# Substitutions in a nanobody against a DNA specificity domain protein

The target is a type I restriction modification DNA specificity domain-containing protein.

Target sequence: MRYLGECQNGINIGGEAFGSGSPFVSYGDVYKNDVLPAEVTGLVQSSPEDQQRYSIEYGDVFFTRTSETVDEIGFSATCLQELPNAVFAGFLIRFRPTGKSLTPGFSKYYFRNQGLRIFFNKEMNLVTRASLSQDLLKLLPVTLPPVVEQIKISDFLDRVTAEFASLLEQGIKAIDLLKERRSALISAAVTGKIDVRGWQPPANTQAPESVQEAV

Starting nanobody, numbered sequentially along the chain: EVQLQASGGGFVQPGGSLRLSCAASGSISSLDAVGWFRQAPGKEREFVSAILTVGRGFSYYADSVKGRFTISRDNSKNTVYLQMNSLRAEDTATYYCAPTGGFGSSGSSDYWGQGTQVTVSS

Computed backbone of the complex, before any changes:
């Protein structure tokens, strides 16, 4: 990791600085997402000097540096869209890649993979620290395929994850419809709106008489 | 915009205990962290303790209060607590709670609300 870019701790700011001003990348934005939101909801009063020092650029990778459990230290989110005039929380470390050996489309998958959890769990337990340091993060072993392969891998994963997300959405909608149908049938049966006295369980291989959907 | 209200201050003898509350007008999980700060008369506001309100959380303390004060949260009540034990005269101050985006950050503005007075005297 040391030879791939630069690390920077975020801004330590609080109190009346929150709620107005410039965009603020929060601990929550990184904790909850593997890609930074295109628009962050946090606002903070930050100076132009702060915005230069704690900037957010395309290809930046942000890591959570603290948690009560080691399991949640080193969660990452990749910046895929520039956030002008934004700053980021002091609970985060920004890794800014230098050179062209790492593509942002690959970073969003790479820095969230299970192999890195082994490193963070080991190193954080050895140092008995409350927070991840820049020096510790720079020790992360990183083995990268050529850029052309990174693009192929990220294009594949983008497609597959999008298909899974679509199927999950369809599945959630189907579950919601079945719940509504089940509730309606129960209500109709217990209030006597449908006659179930003649109903029989369907045979395994037959097209049985089914319980009619209640109104 | 989430508003924070500090309460639970009072008069207590040295060695005594007090519990402060920081109640939010909305979800504290929409904030990253809530911090306690204090200001004695004629002194600058100083950091006391903070807790992350996202994920598994994380609590941290100023050296002057470590081992005596405990910060905690109850996200279902949108409240952060500061349990203050083994109180000393130097803990006498107005205590404020506010959002924070980093370690040990502080503000100098009246926007933090009225705060809650803690007085430690025999």
């Amino acid at each position: 990791m040391r030879y791939l870019g630069e690390c920077q701790n975020g801004i330590n700011i609080g109190g009346e600085a929150f709620g107005s001003g410039s965009p603020f990348v929060s601990y929550g934005d990184v904790y909850k997402n593997d890609v930074l939101p295109a628009e962050v909801t946090g606002l903070v009063q930050s100076s132009p000097e702060d915005q230069q020092r704690y900037s957010i650029e395309y290809g930046d990778v942000f890591f959570t540096r603290t948690s009560e459990t080691v399991d949640e230290i080193g969660f990452s989110a990749t910046c895929l869209q520039e956030l002008p005039n934004a700053v980021f929380a002091g609970f985060l470390i920004r890794f800014r890649p230098t050179g062209k050996s790492l593509t942002p489309g690959f970073s969003k998958y790479y820095f969230r993979n299970q192999g890195l959890r082994i490193f963070f769990n080991k190193e954080m337990n050895l140092v008995t620290r409350a927070s991840l340091s820049q020096d510790l993060l720079k020790l992360l072993p990183v083995t990268l395929p050529p850029v052309v392969e990174q693009i192929k891998i990220s294009d594949f994963l983008d497609r597959v994850t999008a298909e899974f997300a679509s199927l999950l959405e369809q599945g959630i909608k189907a579950i919601d419809l079945l719940k509504e149908r089940r509730s309606a049938l129960i209500s109709a049966a217990v209030t006597g709106k449908i006659d179930v006295r003649g109903w029989q369980p369907p045979a395994n291989t037959q097209a049985p008489e089914s319980v009619q959907e209640a109104v | 915009e989430v508003q924070l209200q500090a309460s639970g201050g009072g008069f207590v003898q040295p060695g005594g205990s007090l519990r402060l509350s920081c109640a939010a007008s909305g979800s504290i999980s929409s904030l990253d962290a809530v911090g306690w700060f204090r200001q004695a008369p004629g002194k600058e506001r100083e950091f006391v303790s903070a807790i992350l309100t996202v994920g598994r959380g994380f609590s941290y303390y100023a050296d002057s209060v470590k081992g005596r004060f405990t910060i905690s949260r109850d996200n279902s009540k949108n409240t952060v607590y500061l349990q203050m034990n083994s109180l000393r005269a130097e803990d006498t101050a107005t205590y404020y709670c506010a959002p924070t985006g980093g370690f040990g950050s502080s503000g100098s503005s009246d926007y933090w609300g009225q705060g809650t007075q803690v007085t430690v005297s025999s």

All structures and changes in binding described here are predictions, not measurements.

## CDR3 and the target's N-terminal loop

The first variant carries S109Y in CDR3, and its predicted binding is about the same as that of the starting design. The binder's Ser109 rests against target Glu16, whereas tyrosine only grazes it. The aromatic ring offers much more surface but apparently finds little to cover. The starting design remains the current lead.

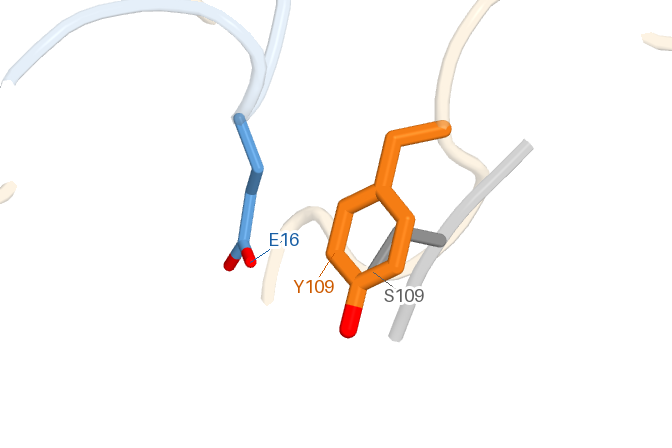
S109Y beside target Glu16, with the old side chain in gray, the new one in orange and the target in blue. The close-ups each come from a single predicted structure, whose polar contacts are dashed; some don't hold up in repeat predictions, and the text doesn't count them.

S105D, also in CDR3, leaves predicted affinity essentially unchanged. Ser105 lies against target Ile13 and hydrogen-bonds to the backbone of target Gly14. Aspartate gives up those interactions for a marginal contact with target Asn12, which suggests that the serine contributes little overall. The substitution is not kept.

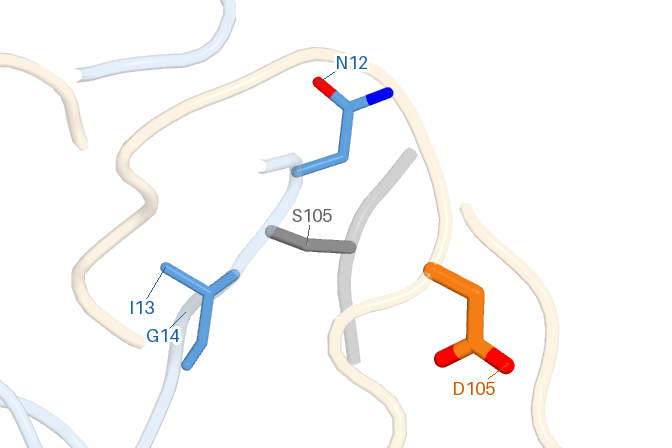
S105D with target Asn12, Ile13 and Gly14.

Back at position 109, S109N is predicted to bind about as tightly as the current lead and is set aside. Like tyrosine, asparagine only brushes target Glu16. With a small hydroxyl, an amide and a large ring all faring alike, this position looks tolerant.

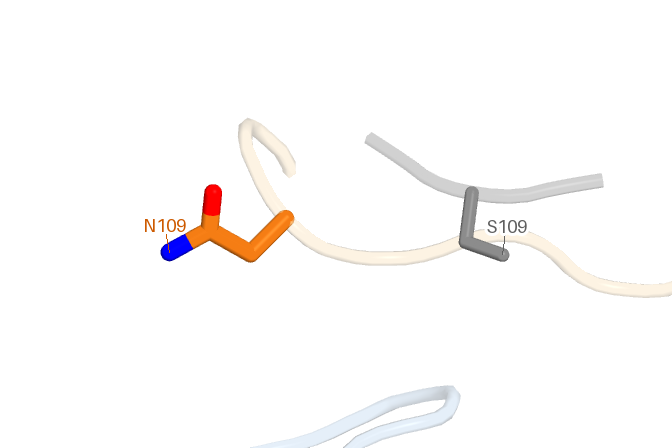
S109N, with the old binder laid onto the new pose and no target residue close enough to draw.

With G102W in CDR3, predicted binding is weaker. Gly102 sits at the edge of contact with target Ile11, Asn12, Ile13, Gly90 and Phe91. Tryptophan presses against Gly90 and Phe91, but its neighbour in the binder, Phe103, loses contact with target Arg65. The bulky indole may make room for itself by displacing the loop, so a better local contact comes at a net cost.

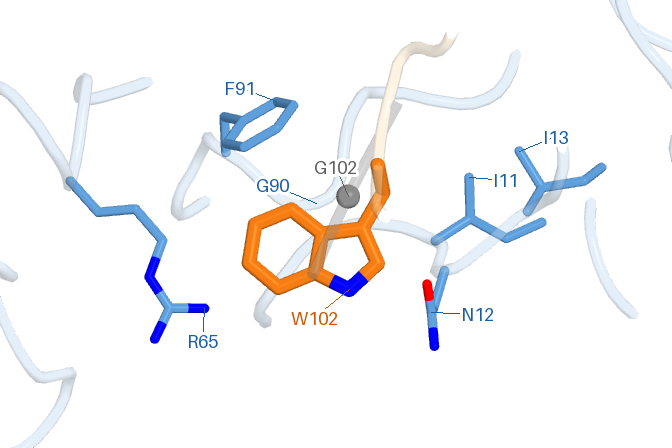
G102W among target Ile11, Asn12, Ile13, Arg65, Gly90 and Phe91.

## CDR2 and CDR3 around target Glu68 and Phe91

G57A adds a methyl group in CDR2, and predicted affinity is lower. The backbone of Gly57 hydrogen-bonds to that of target Glu68, while alanine hardly reaches this residue. The binder's Phe103 again comes away from target Arg65. Glycine can adopt backbone angles that are unfavorable for other residues, and the loop may need that freedom here.

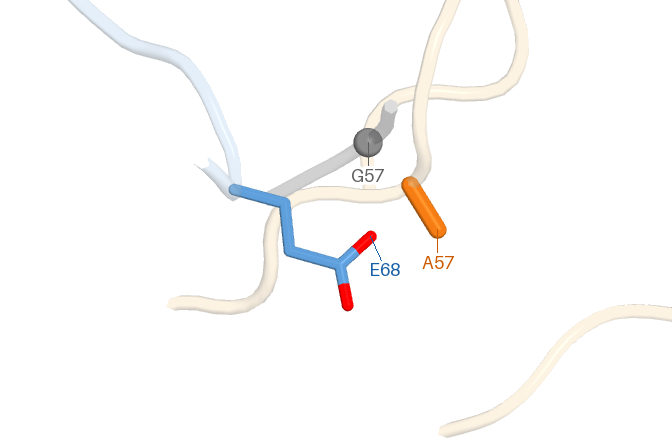
G57A next to target Glu68.

The CDR3 variant F103N is less likely to bind, by the model. Phe103 lies against target Arg65, Thr66 and Phe91, and its backbone hydrogen-bonds to target Asn12. Asparagine retains only a faint contact with Asn12. A salt bridge appears between binder Arg56 and target Asp71, but it does not offset the loss. A small polar amide is probably a poor replacement for a ring that covers this patch.

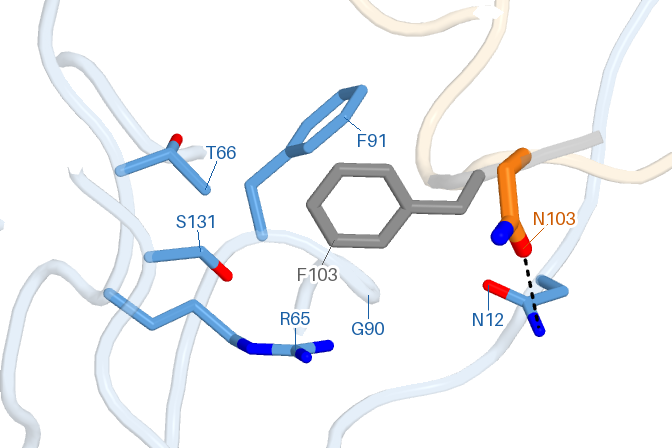
F103N with target Asn12, Arg65, Thr66, Gly90, Phe91 and Ser131.

L52N in CDR2 is predicted to bind more tightly and becomes the current lead. Leu52 contacts target Tyr27 and Phe91, and asparagine keeps only Tyr27. Around it, binder Ala50 now meets target Phe91, binder Val54 reaches target Lys32, and binder Asp32 gains a hydrogen bond to target Ser26.

In exchange, the binder loses the backbone hydrogen bonds from its Arg56 to target Glu72 and from its Gly57 to target Glu68, along with the contact between its Phe58 and target Ala130. The benefit may therefore come from the way the loops settle around asparagine, since the side chain itself gains no partner.

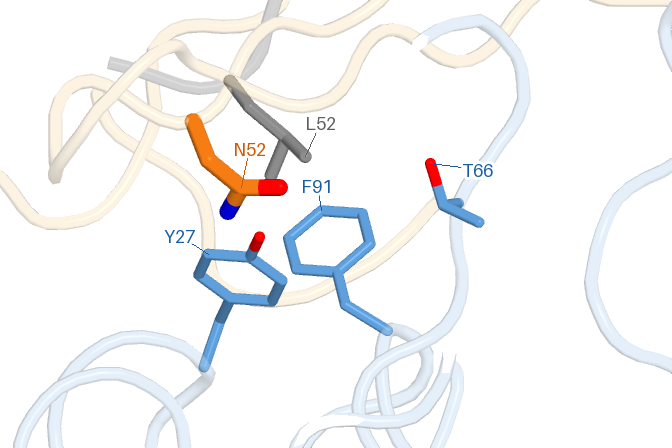
L52N with target Tyr27, Thr66 and Phe91.

## The glycines of CDR3

Added to the L52N design, G101D makes predicted binding far weaker. Gly101 forms a main-chain hydrogen bond with the backbone of target Gly90, and with aspartate the model cannot place the binder reliably. Such a close approach between backbones probably leaves no room for a side chain, particularly a charged one that would have to shed water. Without a dependable structure, that remains an inference.

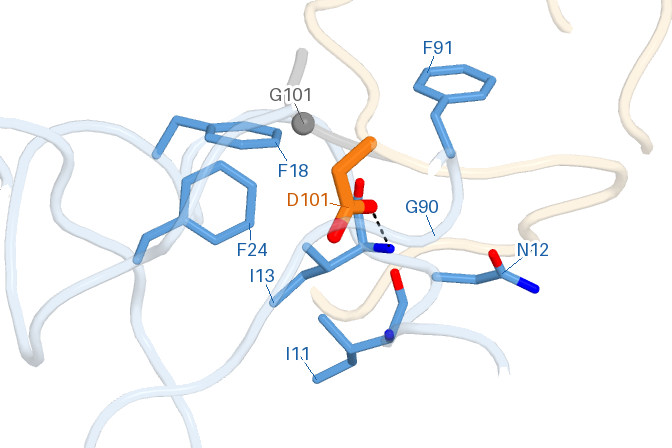
G101D with target Ile11, Asn12, Ile13, Phe18, Phe24, Gly90 and Phe91.

Further along the loop, G107E lowers predicted affinity. Gly107 only skims target Glu16, and glutamate finds no lasting partner. In CDR2, Gly57 gains backbone hydrogen bonds to target Ser67 and Glu68, and binder Phe58 replaces binder Tyr60 against target Phe91. In CDR3, however, Gly102 loses its backbone bond to target Ile13 and Phe103 leaves target Asn12. Reduced flexibility or repulsion from Glu16 could be responsible, and this variant cannot separate the two.

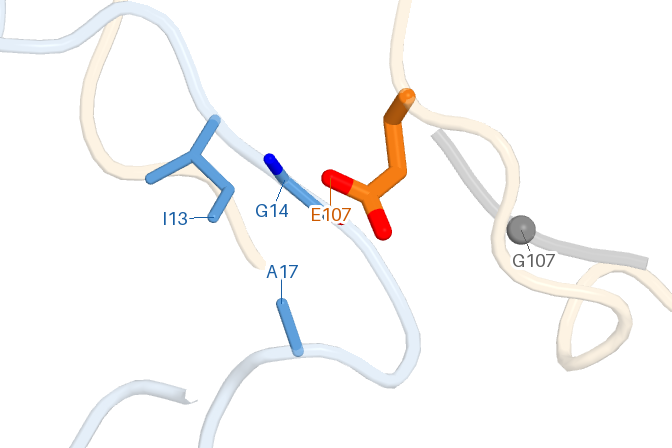
G107E near target Ile13, Gly14 and Ala17, with the old binder laid onto the new pose.

## CDR1 and CDR2 near target Tyr27

D32F in CDR1 is far less likely to bind, by the model. Asp32 sits against target Ser26 and hydrogen-bonds both to it and to the backbone of target Tyr27 and Gly28, where a helix begins. A carboxylate suits such a site because the first turn of a helix exposes backbone NH groups. Phenylalanine cannot accept these bonds. The binder adopts a different pose, with the ring against target Tyr58, Leu80 and Gln81, so these contacts are not additions to the original interface.

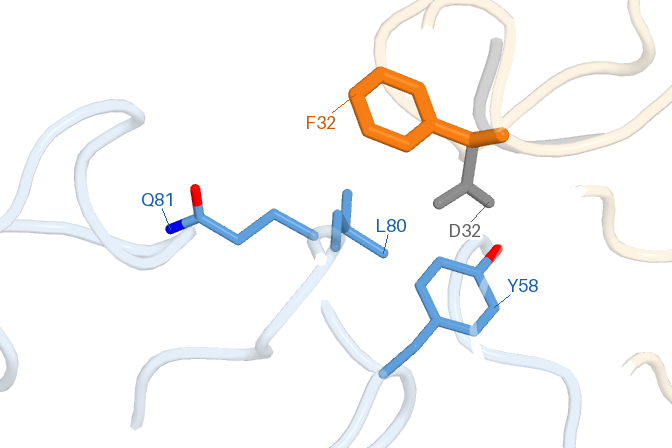
D32F with target Tyr58, Leu80 and Gln81, with the old binder superimposed on the new pose.

Predicted affinity holds roughly steady with S59A in CDR2. Ser59 hydrogen-bonds through its backbone to target Ser67, while alanine makes only glancing contact with target Ser67 and Glu68. Binder Arg56 regains its backbone bond to target Glu72, which may compensate. The hydroxyl seems dispensable, but the current lead is unchanged.

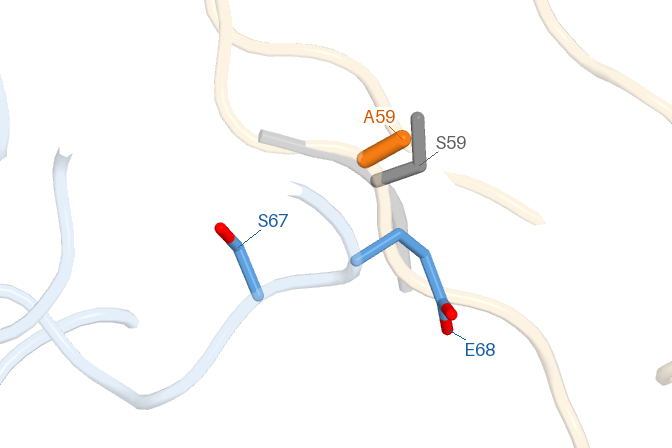
S59A beside target Ser67 and Glu68.

A33I in CDR1 makes no appreciable difference to predicted binding and is not carried forward. Ala33 touches target Phe91, and the larger isoleucine also reaches target Tyr27. Binder Phe58 gains contact with Phe91 too. Meanwhile, binder Asp32 loses its hydrogen bond to target Ser26, and binder Val54 parts from target Lys32. The extra hydrophobic contact and these losses appear to cancel.

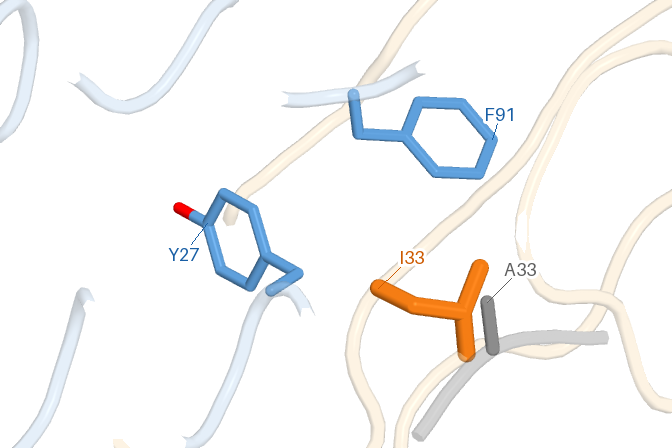
A33I with target Tyr27 and Phe91.

With G55Y in CDR2, predicted binding is stronger, making L52N+G55Y the current lead. Gly55 lies just within reach of target Tyr31, yet the new tyrosine has no consistent contact with the target. The gains are elsewhere: binder Phe58 meets target Phe91, binder Pro99 forms a main-chain hydrogen bond with target Gly15, and binder Thr100 bonds to the backbone of target Ile13. Tyrosine might favor a CDR2 shape that seats the whole binder better, but its own contacts do not explain the result.

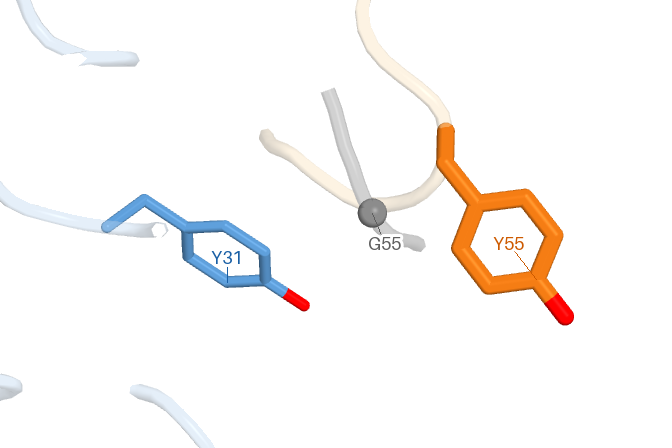
G55Y with target Tyr31.

## The base of CDR3 and the neighbouring loops

Y111H, at the end of CDR3, is predicted to bind more weakly than L52N+G55Y. Tyr111 covers target Gly15 and Glu16 and hydrogen-bonds to the Gly15 backbone. Histidine keeps only the Glu16 contact. The binder's Thr100 and Gly102 also lose their bonds to the backbone of target Ile13, its Phe103 trades packing against target Asn12 for a backbone hydrogen bond, and its Trp112 picks up target Gly14. The longer reach of tyrosine plausibly helps hold CDR3 in line with this target loop.

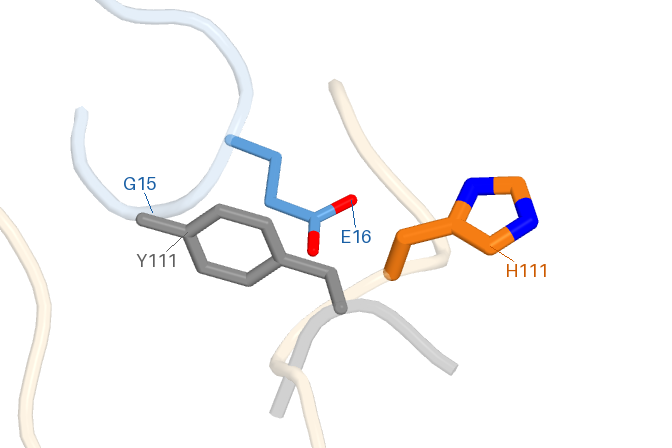
Y111H beside target Gly15 and Glu16.

N52T revisits CDR2, and predicted affinity is far lower. Threonine contacts target Tyr27, as asparagine does. In CDR3, Thr100 and Ser106 lose hydrogen bonds to the backbone of target Ile13 and Ala17, respectively, while binder Phe103 gains a backbone bond to target Asn12. The local contacts do not account for so large a drop. Since asparagine outperforms both leucine and threonine, polarity alone is unlikely to be enough, and threonine's branching next to the backbone may fit the loop poorly.

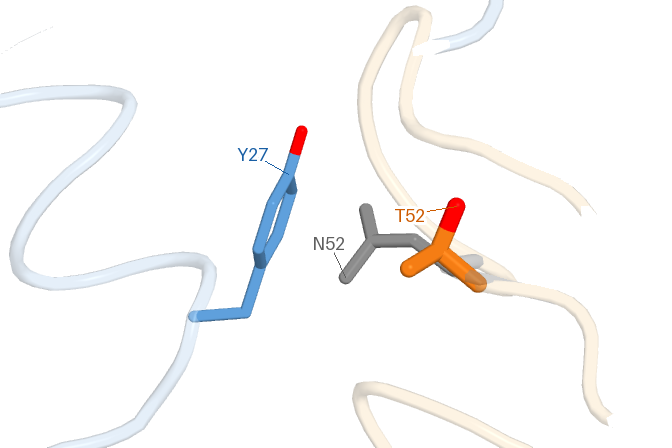
N52T next to target Tyr27.

D32G removes the CDR1 side chain altogether and leaves predicted binding far weaker. In the current lead, Asp32 hydrogen-bonds to target Ser26 and the backbone of target Gly28. With glycine, no trustworthy arrangement of the complex emerges. Bulk alone could have explained the phenylalanine result, but glycine adds none, so the loss of aspartate's hydrogen bonds is the likelier common cause.

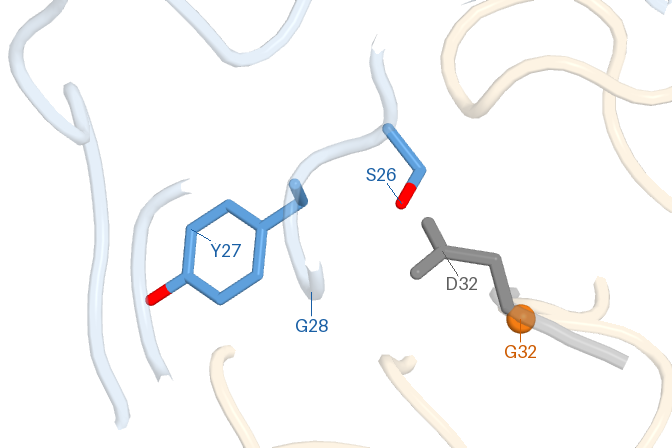
D32G with target Ser26, Tyr27 and Gly28, with the variant laid onto the earlier design's pose.

P99R, near the start of CDR3, is predicted to bind much more weakly. Arginine preserves both proline's backbone hydrogen bond with target Gly15 and its contact with target Phe18. Elsewhere, binder Asp32 no longer rests against target Ser26, binder Asn52 leaves target Tyr27, and binder Ser106 loses a bond to the backbone of target Gly14. A new backbone bond from binder Phe103 to target Asn12 and a contact from binder Trp112 to target Gly14 do not make up for this. Proline's compact, rigid ring may set the loop's direction in a way that a long, charged side chain cannot.

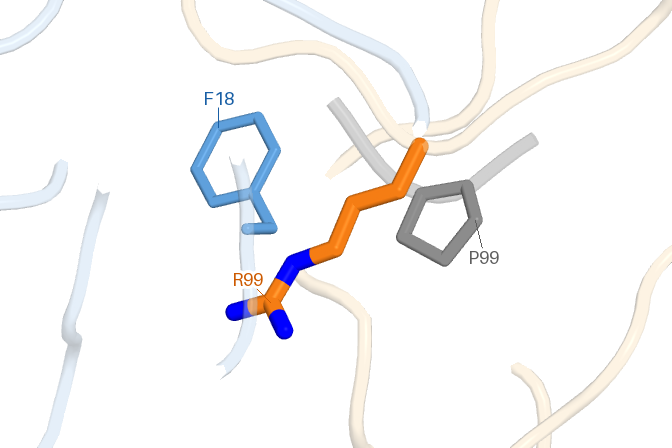
P99R beside target Phe18.

## The interface as a whole

The best design overall is L52N+G55Y. Its predicted binding is far stronger than that of the starting nanobody, although confidence in the modelled interface is only moderate.

Final sequence: EVQLQASGGGFVQPGGSLRLSCAASGSISSLDAVGWFRQAPGKEREFVSAINTVYRGFSYYADSVKGRFTISRDNSKNTVYLQMNSLRAEDTATYYCAPTGGFGSSGSSDYWGQGTQVTVSS

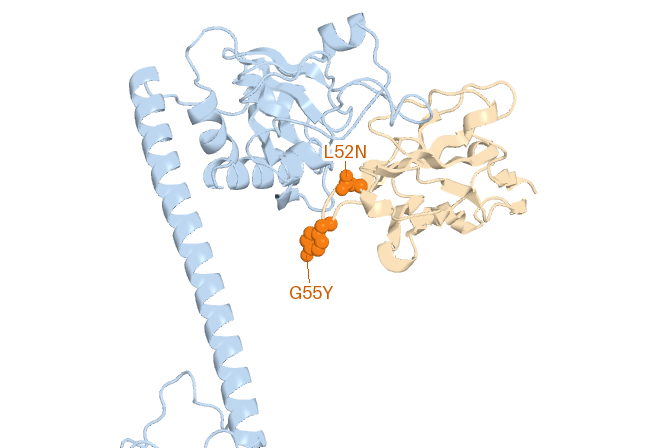
The final complex, with the target in pale blue, the binder in pale orange and the side chains changed by L52N+G55Y as orange spheres.

The predictions favor a binder whose CDR3 follows the target loop from Asn12 to Phe18, largely through backbone hydrogen bonds. That means proline at binder position 99, glycines at 101, 102 and 107, phenylalanine at 103 against target Phe91, and tyrosine at 111 over target Gly15 and Glu16. In CDR1, they favor aspartate at 32, bonding to target Ser26 and the start of the adjoining helix. In CDR2, they favor asparagine at 52 beside target Tyr27, glycine at 57 beside target Glu68, and tyrosine at 55, whose effect seems indirect. The binder's Arg56 also forms a salt bridge with target Glu72, and its Phe58 contacts target Tyr27, Thr66 and Phe91, though no variant tests either position.

Binder positions 33, 59, 105 and 109 tolerate the substitutions tried without a predicted gain. The predictions argue most strongly against replacing Asp32 or introducing threonine at 52, arginine at 99 or aspartate at 101. They also discourage adding bulk or charge at Gly57, Gly102 and Gly107, and exchanging Phe103 or Tyr111 for smaller polar residues.